An antibody Fv against the helical face of Sphingomonas RelE

A phenylalanine in a loop, just past the end of an arginine-rich helix, is the most distinctive residue of the site considered here. The target is the addiction module toxin RelE from Sphingomonas, and the binder is an antibody Fv. All structures and outcomes come from computational prediction, so real binding may differ.

The target sequence is: MSRIDWTVPALEDLRAIDRWLHKNATPDVAVSIITRIRARARFLEDFPHGGRPHRDGLRILRVIGTSYLIRYRIVADAVQVLRVHHEREDWFVEP

The starting Fv is: VH: QVQLQQSGAELVKPGASVKLSCKASGYNLEFDIMYWVKQRPGQGLEWIGEIIFEDGVTNFNEKFKSKATLTVDKSSSTAYMQLSSLTSEDSAVYYCTRIGAKSYWGQGTLVTVSA VL: DIQMTQSPASLSVSVGETVTITCRASENIYDELAWYQQKQGKSPQLLVYAADYLADGVPSRFSGSGSGTQYSLKINSLQSEDFGSYYCQHFYDYPFTFGGGTKLEIK

Here is the predicted structure of the unmutated complex.
């Protein structure tokens, strides 16, 4: 099992997504989406190669049932979650 | 150590309901996903659905959406699956699993529906 | 739903032979496929994930391959402990369906 390390930018992405959903949807939707993202990241504890290869040695994991993607890399004995962003645009990616 | 301990075998009549349990131990359940899988003799494996321990959010194979109800009890680290309106086609071994890892499958619960 | 067509349904082979089992997906699943081994009376166990990555502790005689809609599990130099059933499963989209299974019997 690999350790999941959330980078500071990735944690800020989660906070930004949560704020946006509270403003533009409902609190229940915000909780559901954030919960799915966090639960999906735990998939990588057992399956670090479960996401698709992406450029520069990075990997992309789809958060099934949502429009969000987890960008991560495998370093030594950990999975490092780098960013969480919407699949259509990178407006969540560039702080 | 990670363990998924399932409840014991059930012998039930057609039309009844049964509630199966899966107690998780030895790891952090925060945002963990529990999957349920059906295996009829000679039929292979079927994915029933999933539930997230943190808030009980579910997704189902549409085939099982009216048959199975998934719940969790965070305080006891136990996931439940209730099967309703049982028929002979529901006779199977039912597994709980945490994403297919070797140490993360329950031992299975045999359900036998017999008149 | 994405259909997983697994073949053959059964094989009778001798120890030391090489076996290939295949799964065809009804649409592109982008390598999001796992292989499981299930010995009689036991729970399934993961062999391969992401189409070609061996799970921890799985012998190197097992290998996965494929892309798109066509995937294979190969067992080189079959051992007596490899007897049992094998299943593929995709994780691309809900529902996460399994292949029909392959029963591997020792001749």
């Amino acid at each position: 099992m690999s350790r999941i390390d959330w980078t500071v930018p990735a944690l800020e992405d989660l906070r930004a997504i949560d704020r946006w959903l509270h403003k533009n949807a409902t609190p229940d939707v915000a909780v559901s989406i954030i919960t799915r993202i966090r639960a999906r990241a735990r998939f990588l504890e057992d399956f670090p190669h479960g996401g698709r290869p992406h450029r520069d040695g990075l990997r992309i994991l789809r958060v099934i049932g949502t429009s969000y993607l987890i960008r991560y890399r495998i370093v030594a004995d950990a999975v490092q979650v780098l960013r969480v962003h919407h699949e259509r645009e990178d407006w969540f990616v560039e702080p | 150590q990670v363990q998924l301990q399932q409840s014991g075998a059930e012998l039930v009549k057609p039309g009844a309901s049964v509630k199966l349990s899966c107690k998780a131990s030895g790891y952090n359940l925060e945002f963990d996903i529990m999957y349920w899988v059906k295996q009829r003799p000679g039929q292979g494996l079927e994915w029933i659905g999933e539930i997230i321990f943190e808030d009980g959010v579910t997704n189902f194979n549409e085939k099982f959406k009216s048959k199975a109800t998934l719940t969790v009890d965070k305080s006891s680290s136990t996931a439940y699956m209730q099967l309703s309106s049982l028929t002979s086609e529901d006779s199977a071994v039912y597994y709980c699993t945490r994403i297919g890892a070797k140490s993360y499958w329950g031992q299975g619960t045999l359900v036998t529906v017999s008149a | 739903d994405i259909q997983m067509t697994q073949s053959p349904a059964s094989l009778s082979v001798s120890v030391g032979e090489t076996v290939t089992i295949t799964c065809r997906a009804s649409e592109n699943i982008y390598d999001e496929l796992a292989w499981y081994q299930q010995k009689q009376g036991k729970s399934p166990q993961l062999l391969v994930y992401a189409a070609d990555y061996l799970a921890d502790g799985v012998p190197s005689r097992f290998s996965g391959s494929g892309s798109g809609t066509q995937y294979s599990l190969k067992i080189n130099s079959l051992q007596s402990e490899d007897f049992g059933s094998y299943y593929c499963q995709h994780f691309y989209d809900y529902p996460f369906t399994f292949g029909g299974g392959t029963k591997l019997e020792i001749k």

Binder residues carry the prefix H: or L: for the heavy or light chain and are numbered sequentially along each; unprefixed residues belong to the target. Each mutant is compared with its parent, the best design up to that point.

Initially, H:Phe31, H:Ile33 and H:Ile52 lie against the helix around Ala39, while CDR-H1 backbone atoms hydrogen-bond to Arg42. The loop phenylalanine, Phe47, meets H:Ile99, L:Leu46 and L:Tyr49, and CDR-L3 covers Arg62 and Ile64.

Following H:I99K/H:G100S in CDR-H3, the complex is predicted to be much more stable. H:Lys99 retains the isoleucine's contacts with Phe43 and Phe47, presumably through its methylene groups. H:Ser100 hydrogen-bonds to Asp46, where glycine made no lasting contact. Elsewhere, L:Asp93 gains a salt bridge to Arg62 and H:Arg98 loses one to Glu45. Neither mutation can be credited separately, and both pass into the new parent.

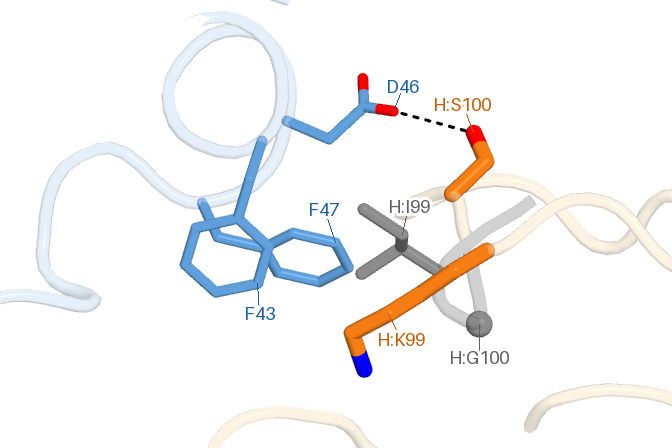
H:I99K/H:G100S beside Phe43, Asp46 and Phe47, with old side chains in gray, new ones in orange and target residues in blue. Here and below, any dashes link polar atoms that lie close in one sampled model; the text counts only contacts that most of the models share.

The H:F31I mutant is expected to bind far less avidly than the parent. The CDR-H1 phenylalanine spans Thr35, Arg38 and Ala39, whereas isoleucine touches Arg38 and Arg42, and the H:Glu30 backbone bond to Arg42 is lost. Hydrophobicity alone seems insufficient; a broad ring probably covers this stretch of helix better.

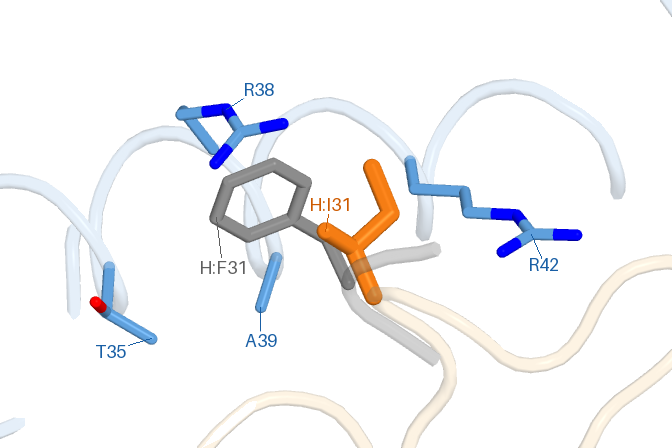
H:F31I with Thr35, Arg38, Ala39 and Arg42.

The modelled effect of H:V57D/L:Y94L on binding is strongly detrimental. In CDR-H2, aspartate trades the valine's packing against Ser32, Thr35 and Arg36 for a hydrogen bond to Ser32 and a salt bridge to Arg36. In CDR-L3, leucine keeps Ile64 but loses the tyrosine's Gly65 contact and its hydrogen bond to Arg36. The new polar contacts apparently fail to repay these losses.

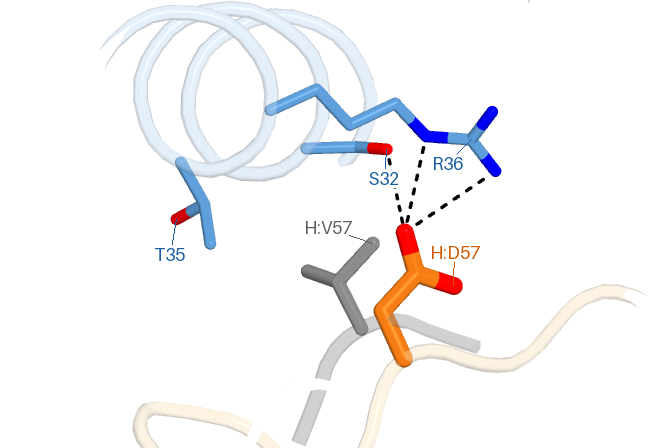
H:V57D with Ser32, Thr35 and Arg36.

Following H:D55N, the target is predicted to be bound better than by the parent. This CDR-H2 residue still touches and hydrogen-bonds to Thr35, although it no longer reaches Val31. The contacts do not explain the gain, but a neutral amide may be cheaper to shield from water than a carboxylate. The mutation joins the parent.

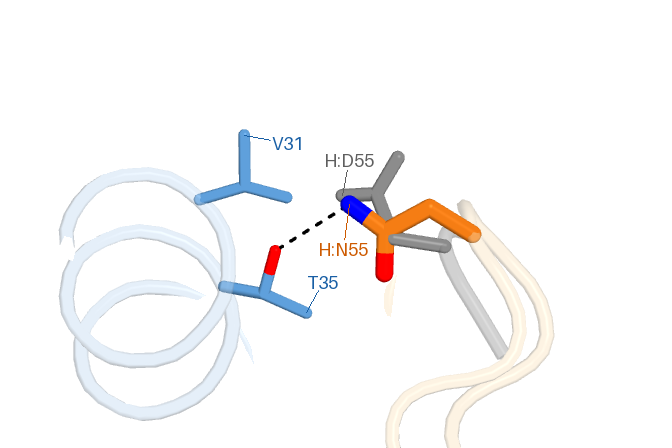
H:D55N with Val31 and Thr35.

In the H:F31E/L:Y30E variant, the computed interaction is greatly weakened. H:Glu31 lies against Arg38, Ala39 and Arg42 but leaves Thr35, and the parent's salt bridge from H:Asp32 to Arg42 disappears. L:Glu30, replacing a CDR-L1 tyrosine with no stable contact, only grazes Arg52. Added negative charge thus finds no firm partner, even on this basic surface.

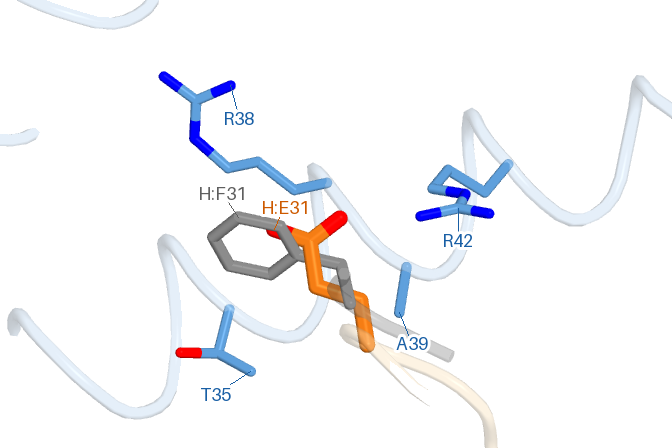
H:F31E with Thr35, Arg38, Ala39 and Arg42.

Following H:L29F/H:K99D, the modelled complex is far less stable. Position H:29 only brushes Arg42 with either side chain. At H:99, aspartate gives up the lysine's contact with Phe47 and scarcely reaches Phe43. A short carboxylate plausibly suits these aromatic rings poorly, though its effect is not separated from that of H:L29F.

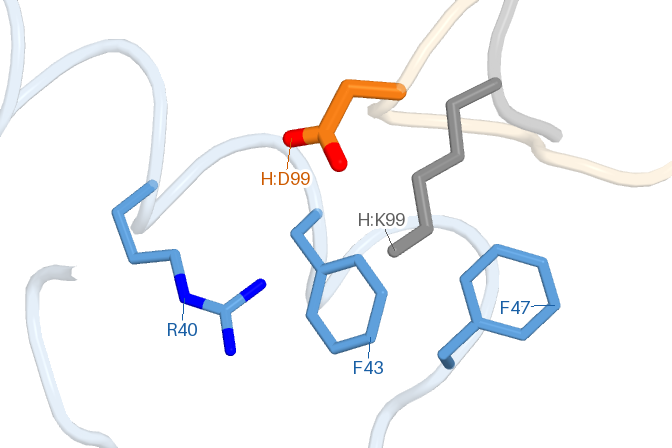
H:K99D with Arg40, Phe43 and Phe47.

The single H:F31E mutant is predicted to bind much less avidly than the parent. Glutamate now forms a salt bridge with Arg38 and touches Arg42, but abandons Thr35 and Ala39. H:Ile52 also loses Ala39, and H:Val57 loses Thr35. The ring therefore appears to support packing beyond its own, which an ion pair does not replace.

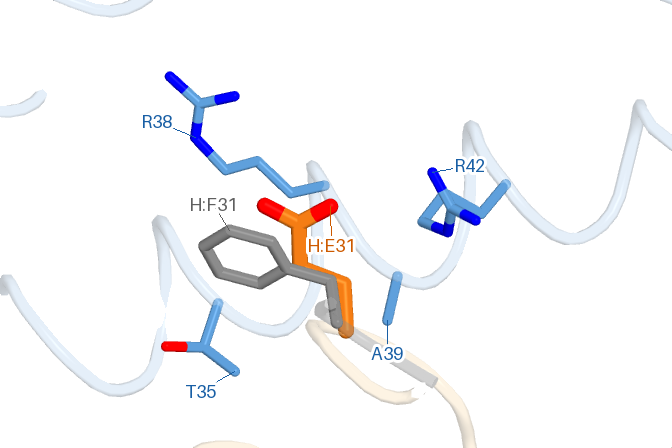
H:F31E with Thr35, Arg38, Ala39 and Arg42.

The predicted effect of H:K102I on binding is detrimental. Neither side chain at this CDR-H3 position contacts the target consistently. Nearby, H:Lys99 loses Phe47 while H:Arg98 regains Glu45, so the cost may arise indirectly, through the shape of the loop.

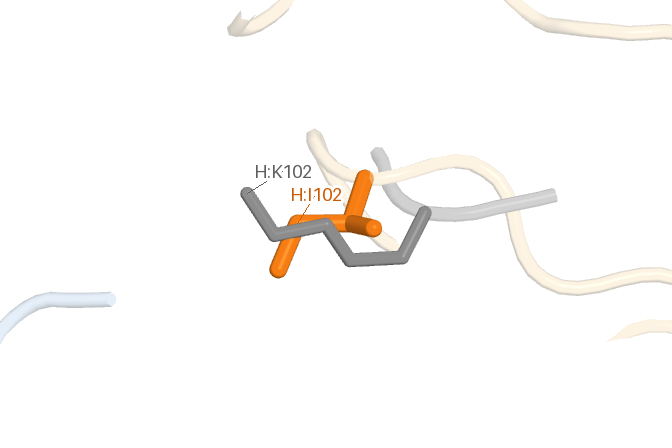
H:K102I, with no target residue close enough to be drawn.

Following L:Y94L alone, the target is expected to be bound less well than by the parent. Tyrosine covers both Ile64 and Gly65, and leucine only Ile64. H:Asn59 gains a hydrogen bond to Arg36 without offsetting the change. Since glycine has no side chain, a flat ring may be especially suited to lying against it.

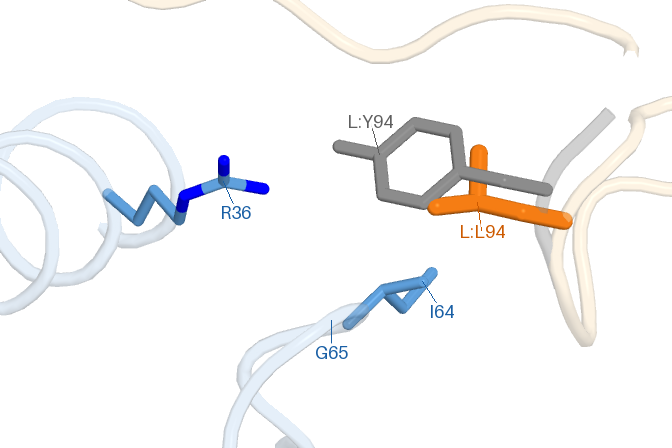
L:Y94L with Arg36, Ile64 and Gly65.

In the H:F31E/H:V57D variant, the predicted interaction is severely weakened. The acids pair with Arg38 and Arg36 respectively, and H:Asp57 also hydrogen-bonds to Ser32. However, both lose Thr35, as does H:Ile52, and the H:Asn55 hydrogen bond to it breaks. Enclosing this threonine seems to be worth more than pairing the flanking arginines.

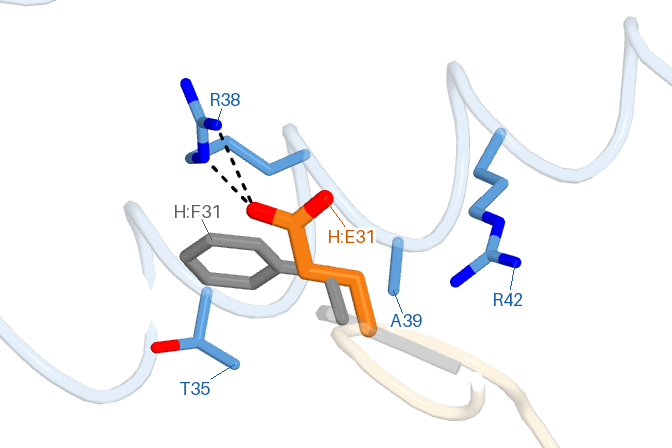
H:F31E with Thr35, Arg38, Ala39 and Arg42.

Following H:E54A/L:Y94L, the complex is computed to be much less stable. Leucine again loses Gly65, while position H:54 in CDR-H2 makes no persistent contact before or after. The decline exceeds that of L:Y94L alone, suggesting that the glutamate contributes indirectly, perhaps through longer-range attraction to the basic helix. The H:Asp32 salt bridge to Arg42 is also lost.

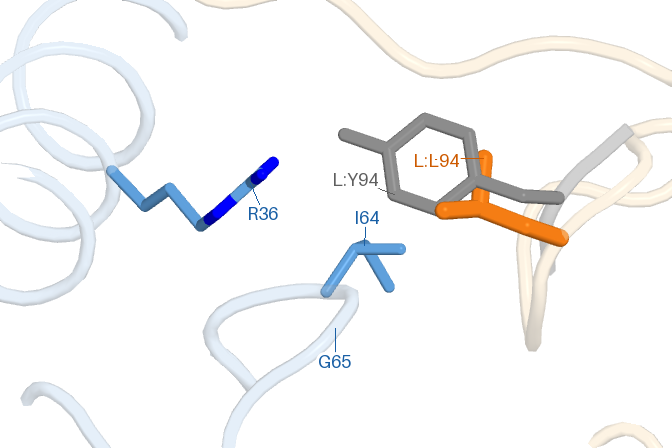
L:Y94L with Arg36, Ile64 and Gly65.

The H:F31Q/L:Y92D mutant is expected to bind far less avidly than the parent. Of the phenylalanine's partners, glutamine retains only Arg38. In CDR-L3, L:Asp92 keeps the backbone hydrogen bond to Arg62 and substitutes a salt bridge for the tyrosine's packing against it. Both mutations remove aromatic surface, and their costs cannot be apportioned.

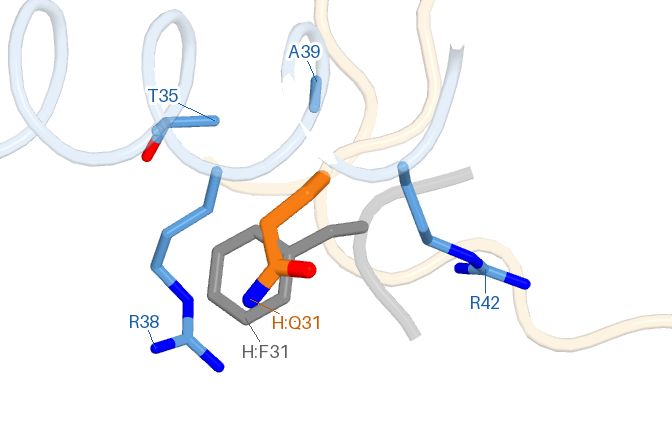
H:F31Q with Thr35, Arg38, Ala39 and Arg42.

The computed effect of L:Y94M on binding is strongly detrimental. Like leucine, methionine holds Ile64 but not the tyrosine's other partner, Gly65, which again suggests a preference for a ring. The contacts do not show why it fares worse than leucine, although its flexibility may contribute.

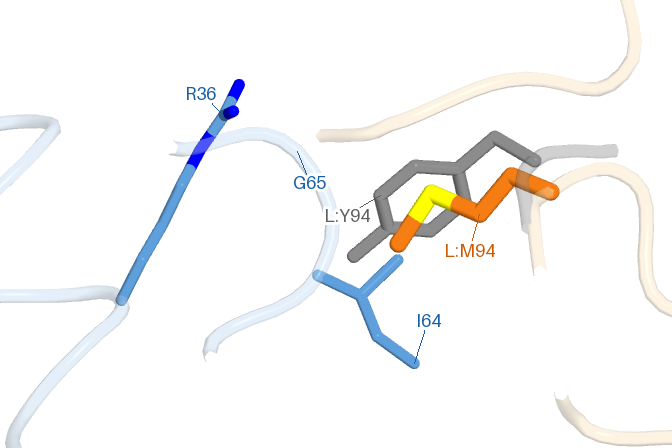
L:Y94M with Arg36, Ile64 and Gly65.

Following H:N28S/L:Y92A, the target is predicted to be bound less well than by the parent. Both positions keep their backbone hydrogen bonds, to Arg42 and Arg62 respectively. Alanine, however, loses the tyrosine's packing against Arg62, and the salt bridges of H:Asp32 and L:Asp93 disappear. The side chains may help position these arginines, though neither mutation is tested alone.

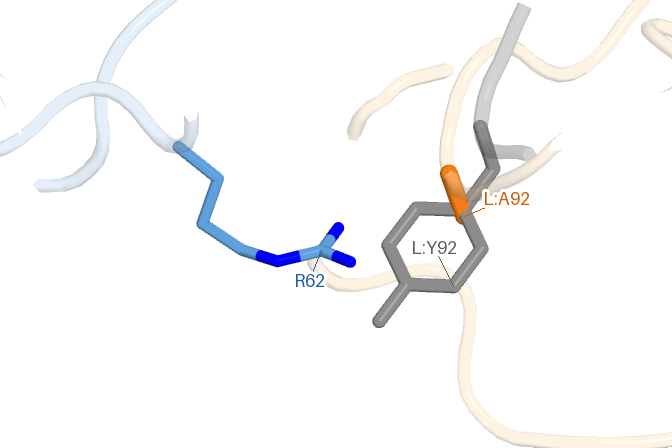
L:Y92A with Arg62.

In the H:F31L/L:Y49R variant, the modelled interaction is greatly weakened. Leucine keeps Arg38 and Ala39 but, like the other replacements for H:Phe31, misses Thr35. At framework position L:49, arginine retains the tyrosine's contact with Phe47 and adds Phe43, yet brings its positive charge close to Arg40. Lost coverage and repulsion could both contribute.

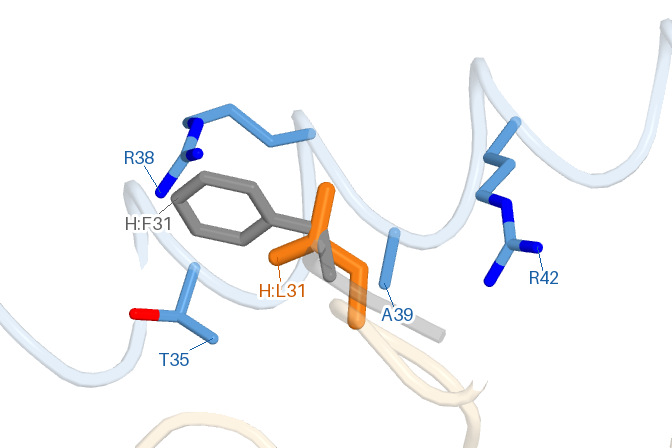
H:F31L with Thr35, Arg38, Ala39 and Arg42.

Following H:I52F/H:S100T, the complex is predicted to be far less stable. In the parent, H:Ile52 fits against Thr35, Arg36 and Ala39, and H:Ser100 hydrogen-bonds to Asp46. The mutant cannot be placed reliably on the target, so its contacts are unknown. Crowding by either larger side chain is a possible cause.

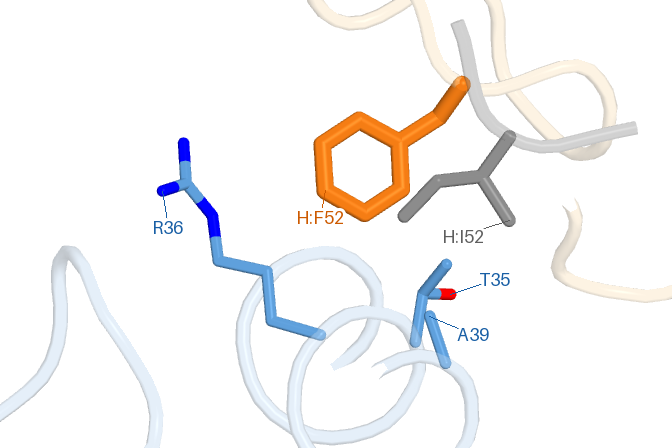
H:I52F with Thr35, Arg36 and Ala39.

The L:D93N mutant is expected to bind about as avidly as the parent, which is retained. Asparagine gives up the salt bridge to Arg62 and only skims Arg62 and Ile64. This CDR-L3 ion pair therefore seems to contribute little, perhaps because water competes for both charges.

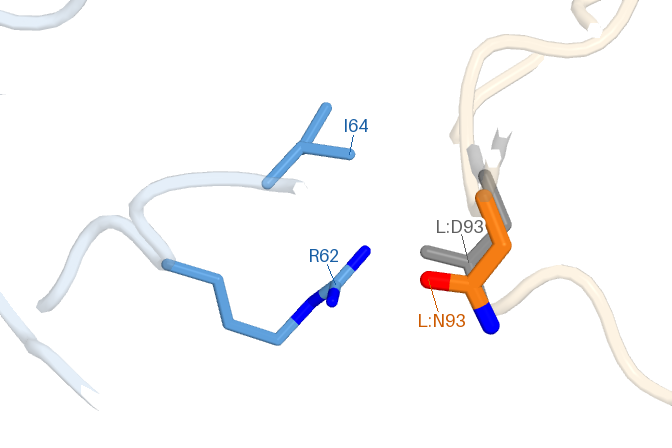
L:D93N with Arg62 and Ile64.

The best design overall carries H:D55N/H:I99K/H:G100S. It is predicted to bind far better than the starting Fv, and its interface is modelled with confidence.

Its sequence is: VH: QVQLQQSGAELVKPGASVKLSCKASGYNLEFDIMYWVKQRPGQGLEWIGEIIFENGVTNFNEKFKSKATLTVDKSSSTAYMQLSSLTSEDSAVYYCTRKSAKSYWGQGTLVTVSA VL: DIQMTQSPASLSVSVGETVTITCRASENIYDELAWYQQKQGKSPQLLVYAADYLADGVPSRFSGSGSGTQYSLKINSLQSEDFGSYYCQHFYDYPFTFGGGTKLEIK

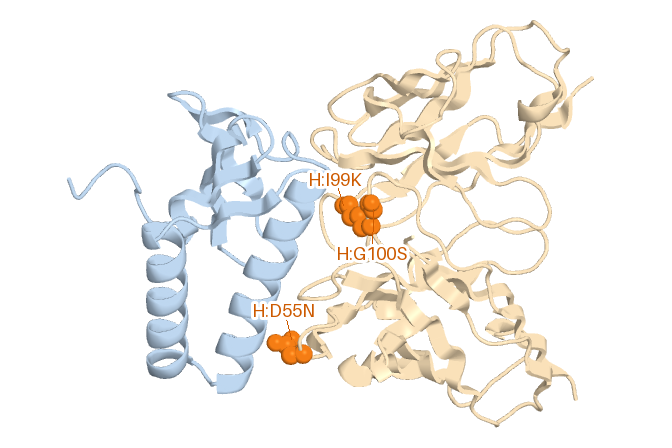
The final complex, with the target in pale blue, the binder in pale orange and side chains that differ from the start as orange spheres.

For this target, the predictions favor close coverage of the helix around Thr35 and Ala39. The clearest requirement is phenylalanine at H:31, supported by aliphatic side chains at H:33, H:52 and H:57 and a neutral hydrogen-bonding amide at H:55. Toward the end of the helix, they favor lysine at H:99 together with serine at H:100, a long side chain beside Phe47 and a small hydroxyl for Asp46. In the light chain, tyrosine is preferred at L:94, over Ile64 and Gly65. The tyrosines at L:49 and L:92 are also best retained, although they are changed only in combination.

The predictions argue chiefly against exchanging packing for charge: despite the many arginines, no mutant that introduces an acid comes out ahead, and the charge at L:93 appears dispensable. They also caution against enlarging H:52 and H:100 together, placing positive charge near Arg40, and treating H:Glu54 or H:Lys102 as free to change merely because they lack direct contacts.